The target is a DUF3572 domain-containing protein from Erythrobacteraceae: MLFSLVTCGYLTIRNQGKDSVYVASEQAGALALAALGWILSDERRAQRFLDLTGLSPDGLRAAIGEASTHRAVFEFLESHEPDLIAAAEAQGVPPETLIRAGQELSR

The starting binder is a nanobody: QVKLEESGGGSVQAGGSLRLSCAASGHNIRYGEVGWFRQVPGKEREGVARIIPLIDEPWYADSVRDRFTISQDNAKNTVYLQMNSLKLEDTAIYYCTLVRSDTDLGGKQYLVWGQGTQVTVSS

This is the structural model for those sequences.
């Protein structure tokens, strides 16, 4: 149930068993957007993300499709392991899936 | 403490429109994810639309894309779902949801649910 609200339609609750831990570059972007939703769901955490990236809310909205923005999401999570774990739990994936997504975008 | 009050449901003929409202209290929706699930009796709830209010970023399920629009009025702490070109398969109970992940709770995500509002589309 949680997947339907916090995902951009990529990590939906599936009726069939598909490999949800596989991450391609297109899928890495969808994972980044879902994780961004988690980041922005607490005031202090949201403000810290905006401060670290130098983005305003409007700037973030405008850059939401950029790979550099997606990379910043994963870097933010990886800098603090409890955040990485909680964000992964919110999407129903292992933390390793978010790590792989970040690695995919760092190429 | 956090409460969601839904309104705007009802009956409409296919092709018609309805606007659902979800007024939140006890939490500033700016810092959260707010959205709508729907449930047809006997089936699982499914996500319909959600918005990230801080950046005004919407998401829609494929089945409603281009027909439904989610929006917000932050001053009223309220989210709307404009439903156009309604189809028989849109008949369901619609639930407003607020997703939070407060750091004080270890960042664990949890949902607040409204009581639901019935939408009935007839031919």
């Amino acid at each position: 149930m949680l997947f339907s609200l916090v995902t951009c339609g990529y990590l939906t609750i599936r009726n069939q068993g598909k490999d949800s831990v596989y991450v391609a570059s297109e899928q890495a972007g969808a994972l980044a957007l879902a994780a961004l939703g988690w980041i922005l769901s607490d005031e202090r955490r949201a403000q810290r993300f905006l401060d670290l990236t130098g983005l305003s809310p409007d700037g973030l909205r405008a850059a939401i499709g950029e790979a550099s923005t997606h990379r910043a999401v994963f870097e933010f999570l990886e800098s603090h392991e409890p955040d990485l774990i909680a964000a992964a739990e919110a999407q129903g994936v292992p933390p390793e899936t978010l790590i792989r997504a970040g690695q995919e975008l760092s190429r | 403490q956090v409460k969601l009050e839904e309104s705007g449901g009802g009956s409409v003929q296919a092709g018609g429109s309805l606007r659902l409202s979800c007024a939140a209290s006890g939490h500033n929706i700016r810092y959260g994810e707010v959205g709508w699930f729907r449930q047809v009796p006997g089936k699982e709830r499914e996500g319909v639309a959600r918005i990230i209010p801080l950046i005004d970023e919407p998401w829609y399920a494929d089945s409603v894309r281009d027909r439904f629009t989610i929006s917000q009025d932050n001053a009223k702490n309220t989210v709307y779902l404009q439903m156009n070109s309604l189809k028989l398969e849109d008949t369901a109970i619609y639930y407003c949801t607020l997703v939070r992940s407060d750091t004080d709770l270890g960042g664990k995500q949890y949902l607040v649910w409204g009581q639901g509002t019935q939408v009935t589309v007839s031919s």

The site is mostly helical, with nonpolar target residues such as Trp38, Leu40 and Ile64 beside charged Asp42, Glu43, Arg45 and Arg61. Every structure and binding verdict here is computed, with no experiment behind it. Numbering runs sequentially along each chain, without an antibody scheme. In each contact, the binder's residue comes first and its target partners follow.

Binder Tyr31 rests on Asp42, Glu43 and Ala46, Leu54 on Leu40 and Pro57. Asp56 pairs with Arg61, and Asp102 sits near like-charged Asp42. Does Y31N/L54K/D56R/D102S hold the target more firmly than the start?

Prediction: No, far less firmly. No reliable pose emerges, plausibly because Lys54 brings charge to a nonpolar patch and Arg56 would repel Arg61.

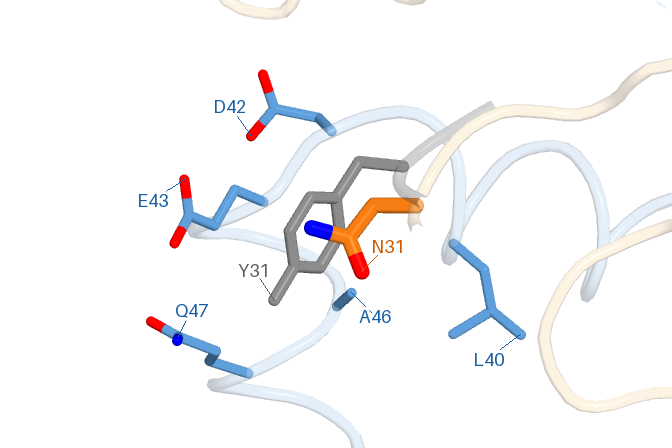
Y31N overlaid on the earlier pose, old side chain gray and new orange, with target Asp42, Glu43 and Ala46 in blue. Each close-up shows one of several predicted models, with close polar atoms joined by dashes; the discussion ignores those that don't recur across predictions.

Binder Ile52 leans on Leu40. With Y31F/I52V, would binding get stronger?

Prediction: No, it would weaken greatly. Phe31, lacking the hydroxyl, loses Ala46, while the smaller Val52 still reaches Leu40. Either trim may loosen the fit.

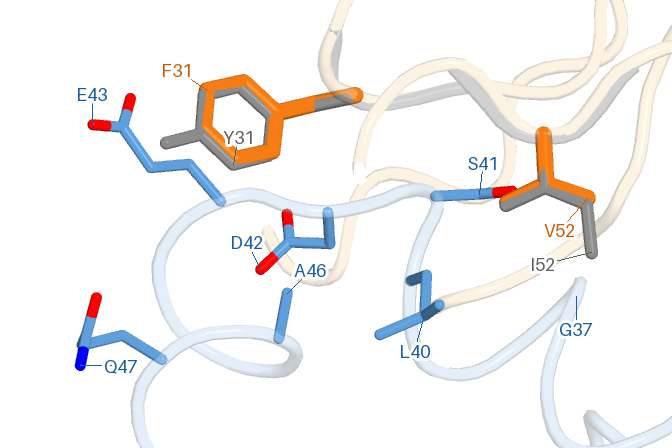
Y31F/I52V with target Leu40, Asp42, Glu43 and Ala46.

Binder Lys108 grazes Glu89, and Leu111 meets Leu5. Does L54I/D102Y/K108R/L111M make the binder stick better?

Prediction: No, much worse. Ile54 and Arg108 keep the same partners, Tyr102 skims Asp42 and Arg45, and Met111 leaves Leu5. No single cause stands out.

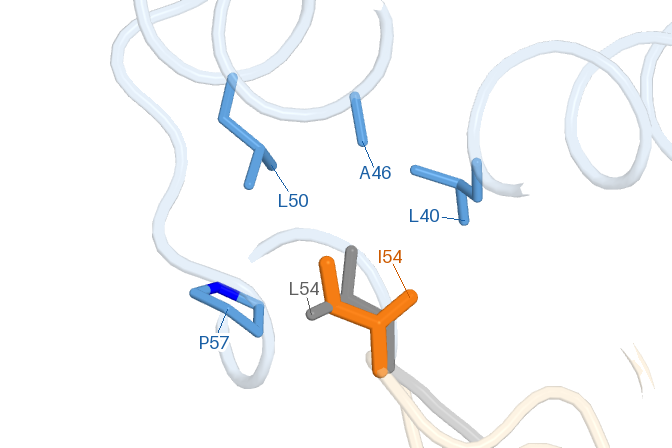
L54I with target Leu40 and Pro57.

Binder Glu33 lies against Gly37, while Glu57 touches Ile64 and forms a salt bridge with Arg61. Does E33I/E57L cost us any binding?

Prediction: No, it gains binding, and this becomes the best design so far. Ile33 adds Val6, and Leu57 keeps Ile64 without the salt bridge. Nonpolar packing may suit one or both spots better than charge.

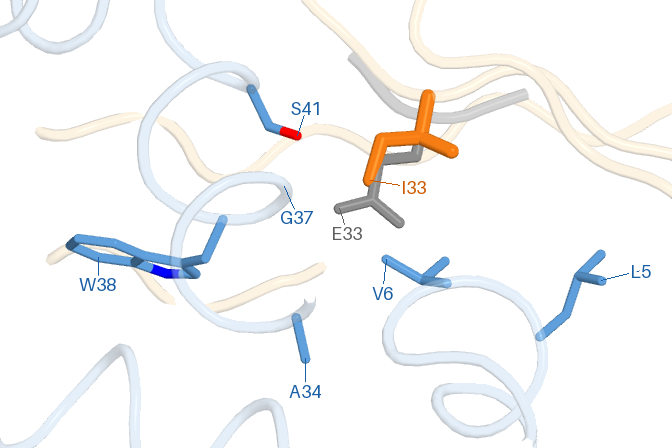
E33I with target Val6 and Gly37.

Binder Tyr31 now rests on Glu43 and Ala46. After Y31K/D102N, how well does the nanobody bind?

Prediction: Probably less well. Lys31 forms a salt bridge with Glu43 but leaves Ala46, Leu54 loses Leu40, and Asp56 loses its bridge to Arg61. The new charge pair apparently cannot repay those losses.

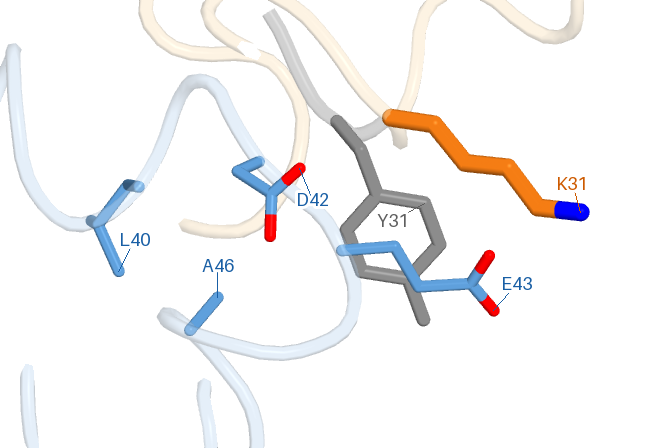
Y31K with target Glu43 and Ala46.

Binder Pro53 has no lasting partner, Arg100 grazes Ser41, Thr103 hydrogen-bonds to Asp42 and Arg45, and Leu111 now meets Phe3. Does P53T/R100I/T103S/L111V make the binder stickier?

Prediction: Yes, stickier, and these mutations join the best design so far. Ser103 preserves the hydrogen bonds, Ile100 still grazes Ser41, and Thr53 and Val111 make no steady contact. The contacts leave this gain unexplained.

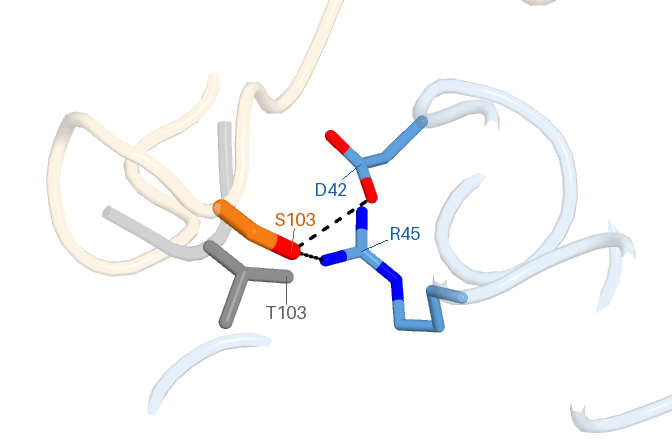
T103S with target Asp42 and Arg45.

Binder Ile55 nestles among Leu40, Pro57, Leu60 and Arg61, while Gly32 and Pro58 only brush the target. Would you expect Y31D/G32H/I55K/P58S to grip more firmly than the best design so far?

Prediction: No, far less firmly. No dependable pose is found. Asp31 would face acidic Asp42 and Glu43, and Lys55 a largely nonpolar patch, both likely mismatches.

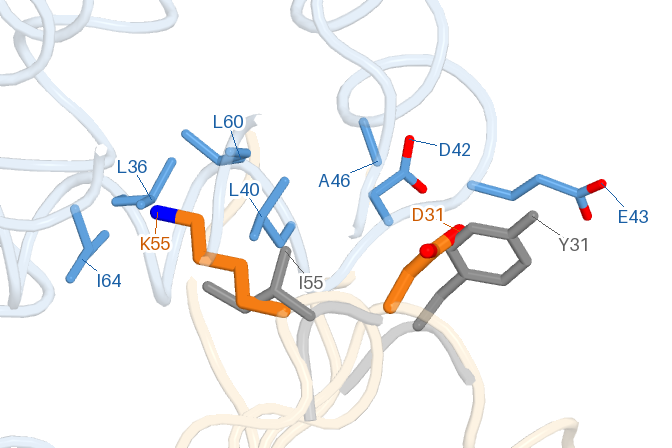
I55K/Y31D overlaid on the earlier pose, with target Leu40, Asp42, Glu43 and Leu60.

Binder Ile33 contacts Gly37, Ile52 contacts Leu40, and Pro58 brushes Arg61. If the binder carried I33V/I52L/P58K/V111E, would binding strengthen?

Prediction: No, it would stay about the same. The pose shifts, and Leu52 picks up Gly37 as Val33 eases away. Lys58 and Glu111 have no steady partners, which may be why their charges are tolerated.

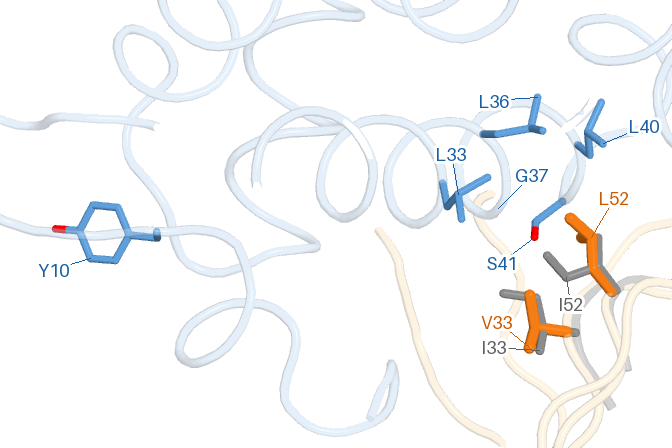
I52L/I33V with target Gly37, Leu40 and Ser41.

Binder Ile100 skims Ser41, and Ser103 bonds to Asp42 and Arg45. In your view, does I100L/S103T improve binding?

Prediction: No, it stays roughly where it was. Both conservative replacements keep those contacts, suggesting that serine at 103 was not essential to the earlier gain.

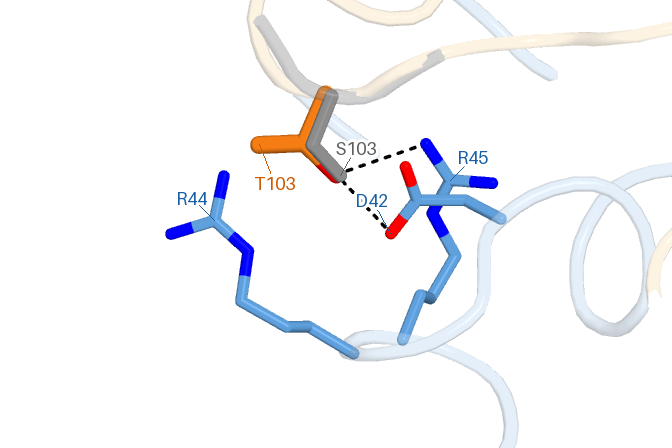
S103T with target Asp42 and Arg45.

Does I33R/S103Y, which enlarges the side chains facing target Gly37 and Asp42, cost us anything?

Prediction: No cost; binding holds. In a shifted pose, Arg33 hydrogen-bonds to Ser41 and the Gly37 backbone, while Tyr103 retains only its backbone bond to Asp42. Gains and losses may cancel.

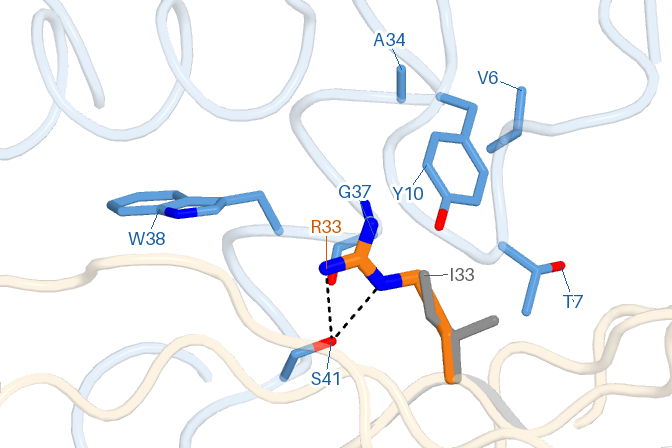
I33R with target Gly37 and Ser41.

Binder Ser101 hydrogen-bonds to Trp38, Ser41 and Arg45, Asp56 pairs with Arg61, and Gln109 touches Ala90. After I52V/D56E/S101Y/Q109V, how well does it bind?

Prediction: Probably far less well. Tyr101 lies against Trp38, Arg45 and Ala86 without serine's hydrogen bonds, and Gly107 loses its bond to Trp38. The ring may crowd the loop, though Glu56 also loses the salt bridge.

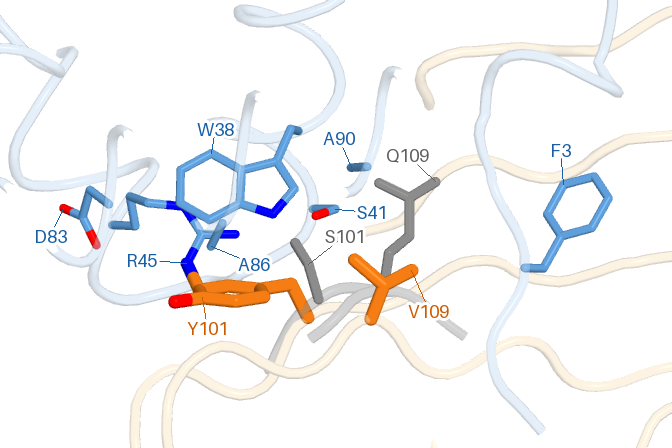
S101Y/Q109V with target Trp38, Arg45, Ala86 and Ala90.

Binder Leu54 covers Leu40 and Pro57, and Asp102 remains near Asp42. Is the L54M/D102H mutant stickier?

Prediction: No, about equally sticky. Met54 adds Ala46 and His102 removes the like-charge pairing, but Ile52 loses Leu40, perhaps offsetting any benefit.

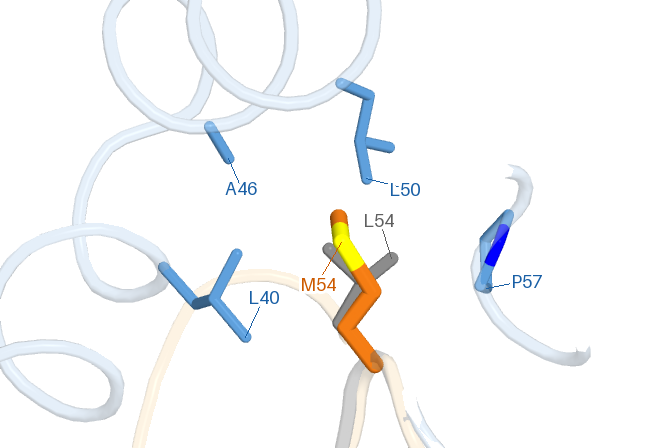
L54M with target Leu40, Ala46 and Pro57.

Recall that binder Ile33 meets Gly37, and Ser103 bonds to Asp42 and Arg45. Does I33E/I100Y/S103D/V111L leave the target more firmly bound?

Prediction: No, about as firmly. Asp103 forms salt bridges with Arg45 and Arg48 but approaches acidic Asp42 and Asp83, a possible trade-off. Glu33 has no steady contact, and its tolerated return hints that Leu57 mattered more in the earlier pair.

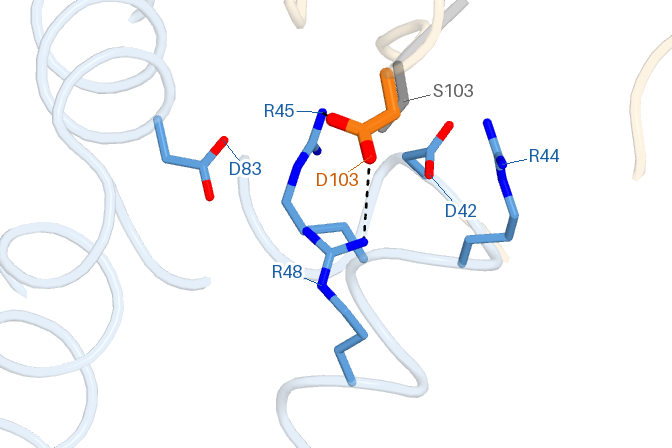
S103D with target Asp42, Arg45, Arg48 and Asp83.

Binder Gly32 brushes Leu40 and Ser41, and the Gly107 backbone bonds to Trp38. Does G32E/D102N/S103N/G107R carry a cost?

Prediction: Yes, much binding is lost. Arg107 gains packing and a salt bridge with Asp83, but Asn102 and Asn103 disengage, and Ser101 loses Trp38. Added bulk may be displacing this CDR3 loop.

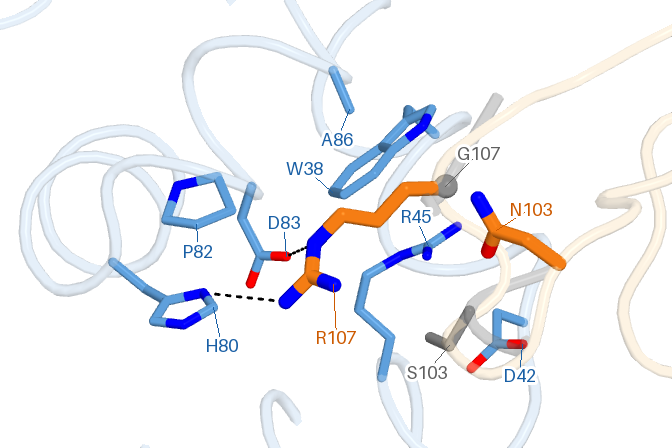
G107R/S103N with target Trp38, Asp42, Arg45 and Asp83.

With Ile33 on Gly37 and Pro58 just reaching Arg61, how well does the binder fare after I33V/P58K?

Prediction: Probably about as well as before. Val33 keeps Gly37 and Lys58 has no lasting partner, so neither position seems demanding.

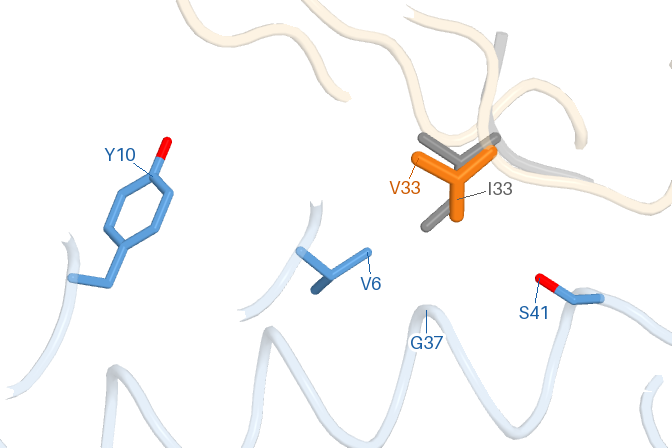
I33V with target Val6 and Gly37.

Binder Arg50 rests on Tyr10, Gln109 on Ala90, and Ile55 in the patch around Leu60. Does R50L/I55V/S103E/Q109F make the binder stickier?

Prediction: No, far less sticky. The pose moves, with Leu50 on Val6 and Phe109 on Ala30, Leu31 and Ala34. Val55 keeps only Leu40, Glu103 disengages, and Ser101 loses Trp38. The new packing seems a poor substitute.

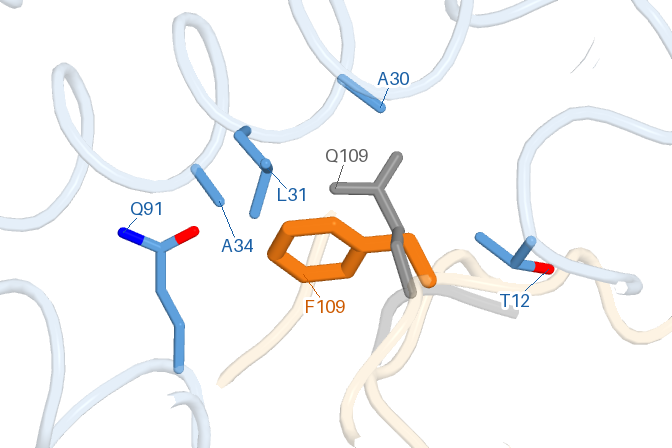
Q109F with target Ala30, Leu31 and Ala34, the old binder overlaid on the new pose.

The best design overall carries E33I/E57L and P53T/R100I/T103S/L111V, and is predicted to bind far better than the start: QVKLEESGGGSVQAGGSLRLSCAASGHNIRYGIVGWFRQVPGKEREGVARIITLIDLPWYADSVRDRFTISQDNAKNTVYLQMNSLKLEDTAIYYCTLVISDSDLGGKQYVVWGQGTQVTVSS

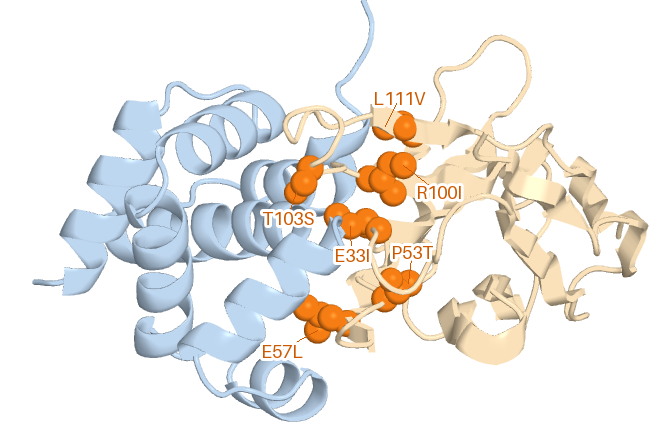
The final complex, target pale blue and binder pale orange, with side chains changed from the start as orange spheres.

What does this target want? Mutations come in groups here, so individual roles remain inferences. The predictions favor nonpolar CDR2 side chains at binder positions 52, 54, 55 and 57, covering target Leu40, Pro57, Leu60 and Ile64, with Asp56 paired to Arg61. They also favor binder Tyr31, since every mutant replacing it fares worse.

In CDR3, they favor small Ser101 and Gly107 hydrogen-bonded to Trp38, and a residue at 103 that keeps its backbone bond to Asp42, as serine, threonine, tyrosine and aspartate do. Binder positions 33, 58 and 111 accept varied chemistry. The predictions argue against valine at 52, positive charge at 54 to 56, bulk at 101 or 107, and new contacts bought by disrupting the CDR3 hydrogen-bond network.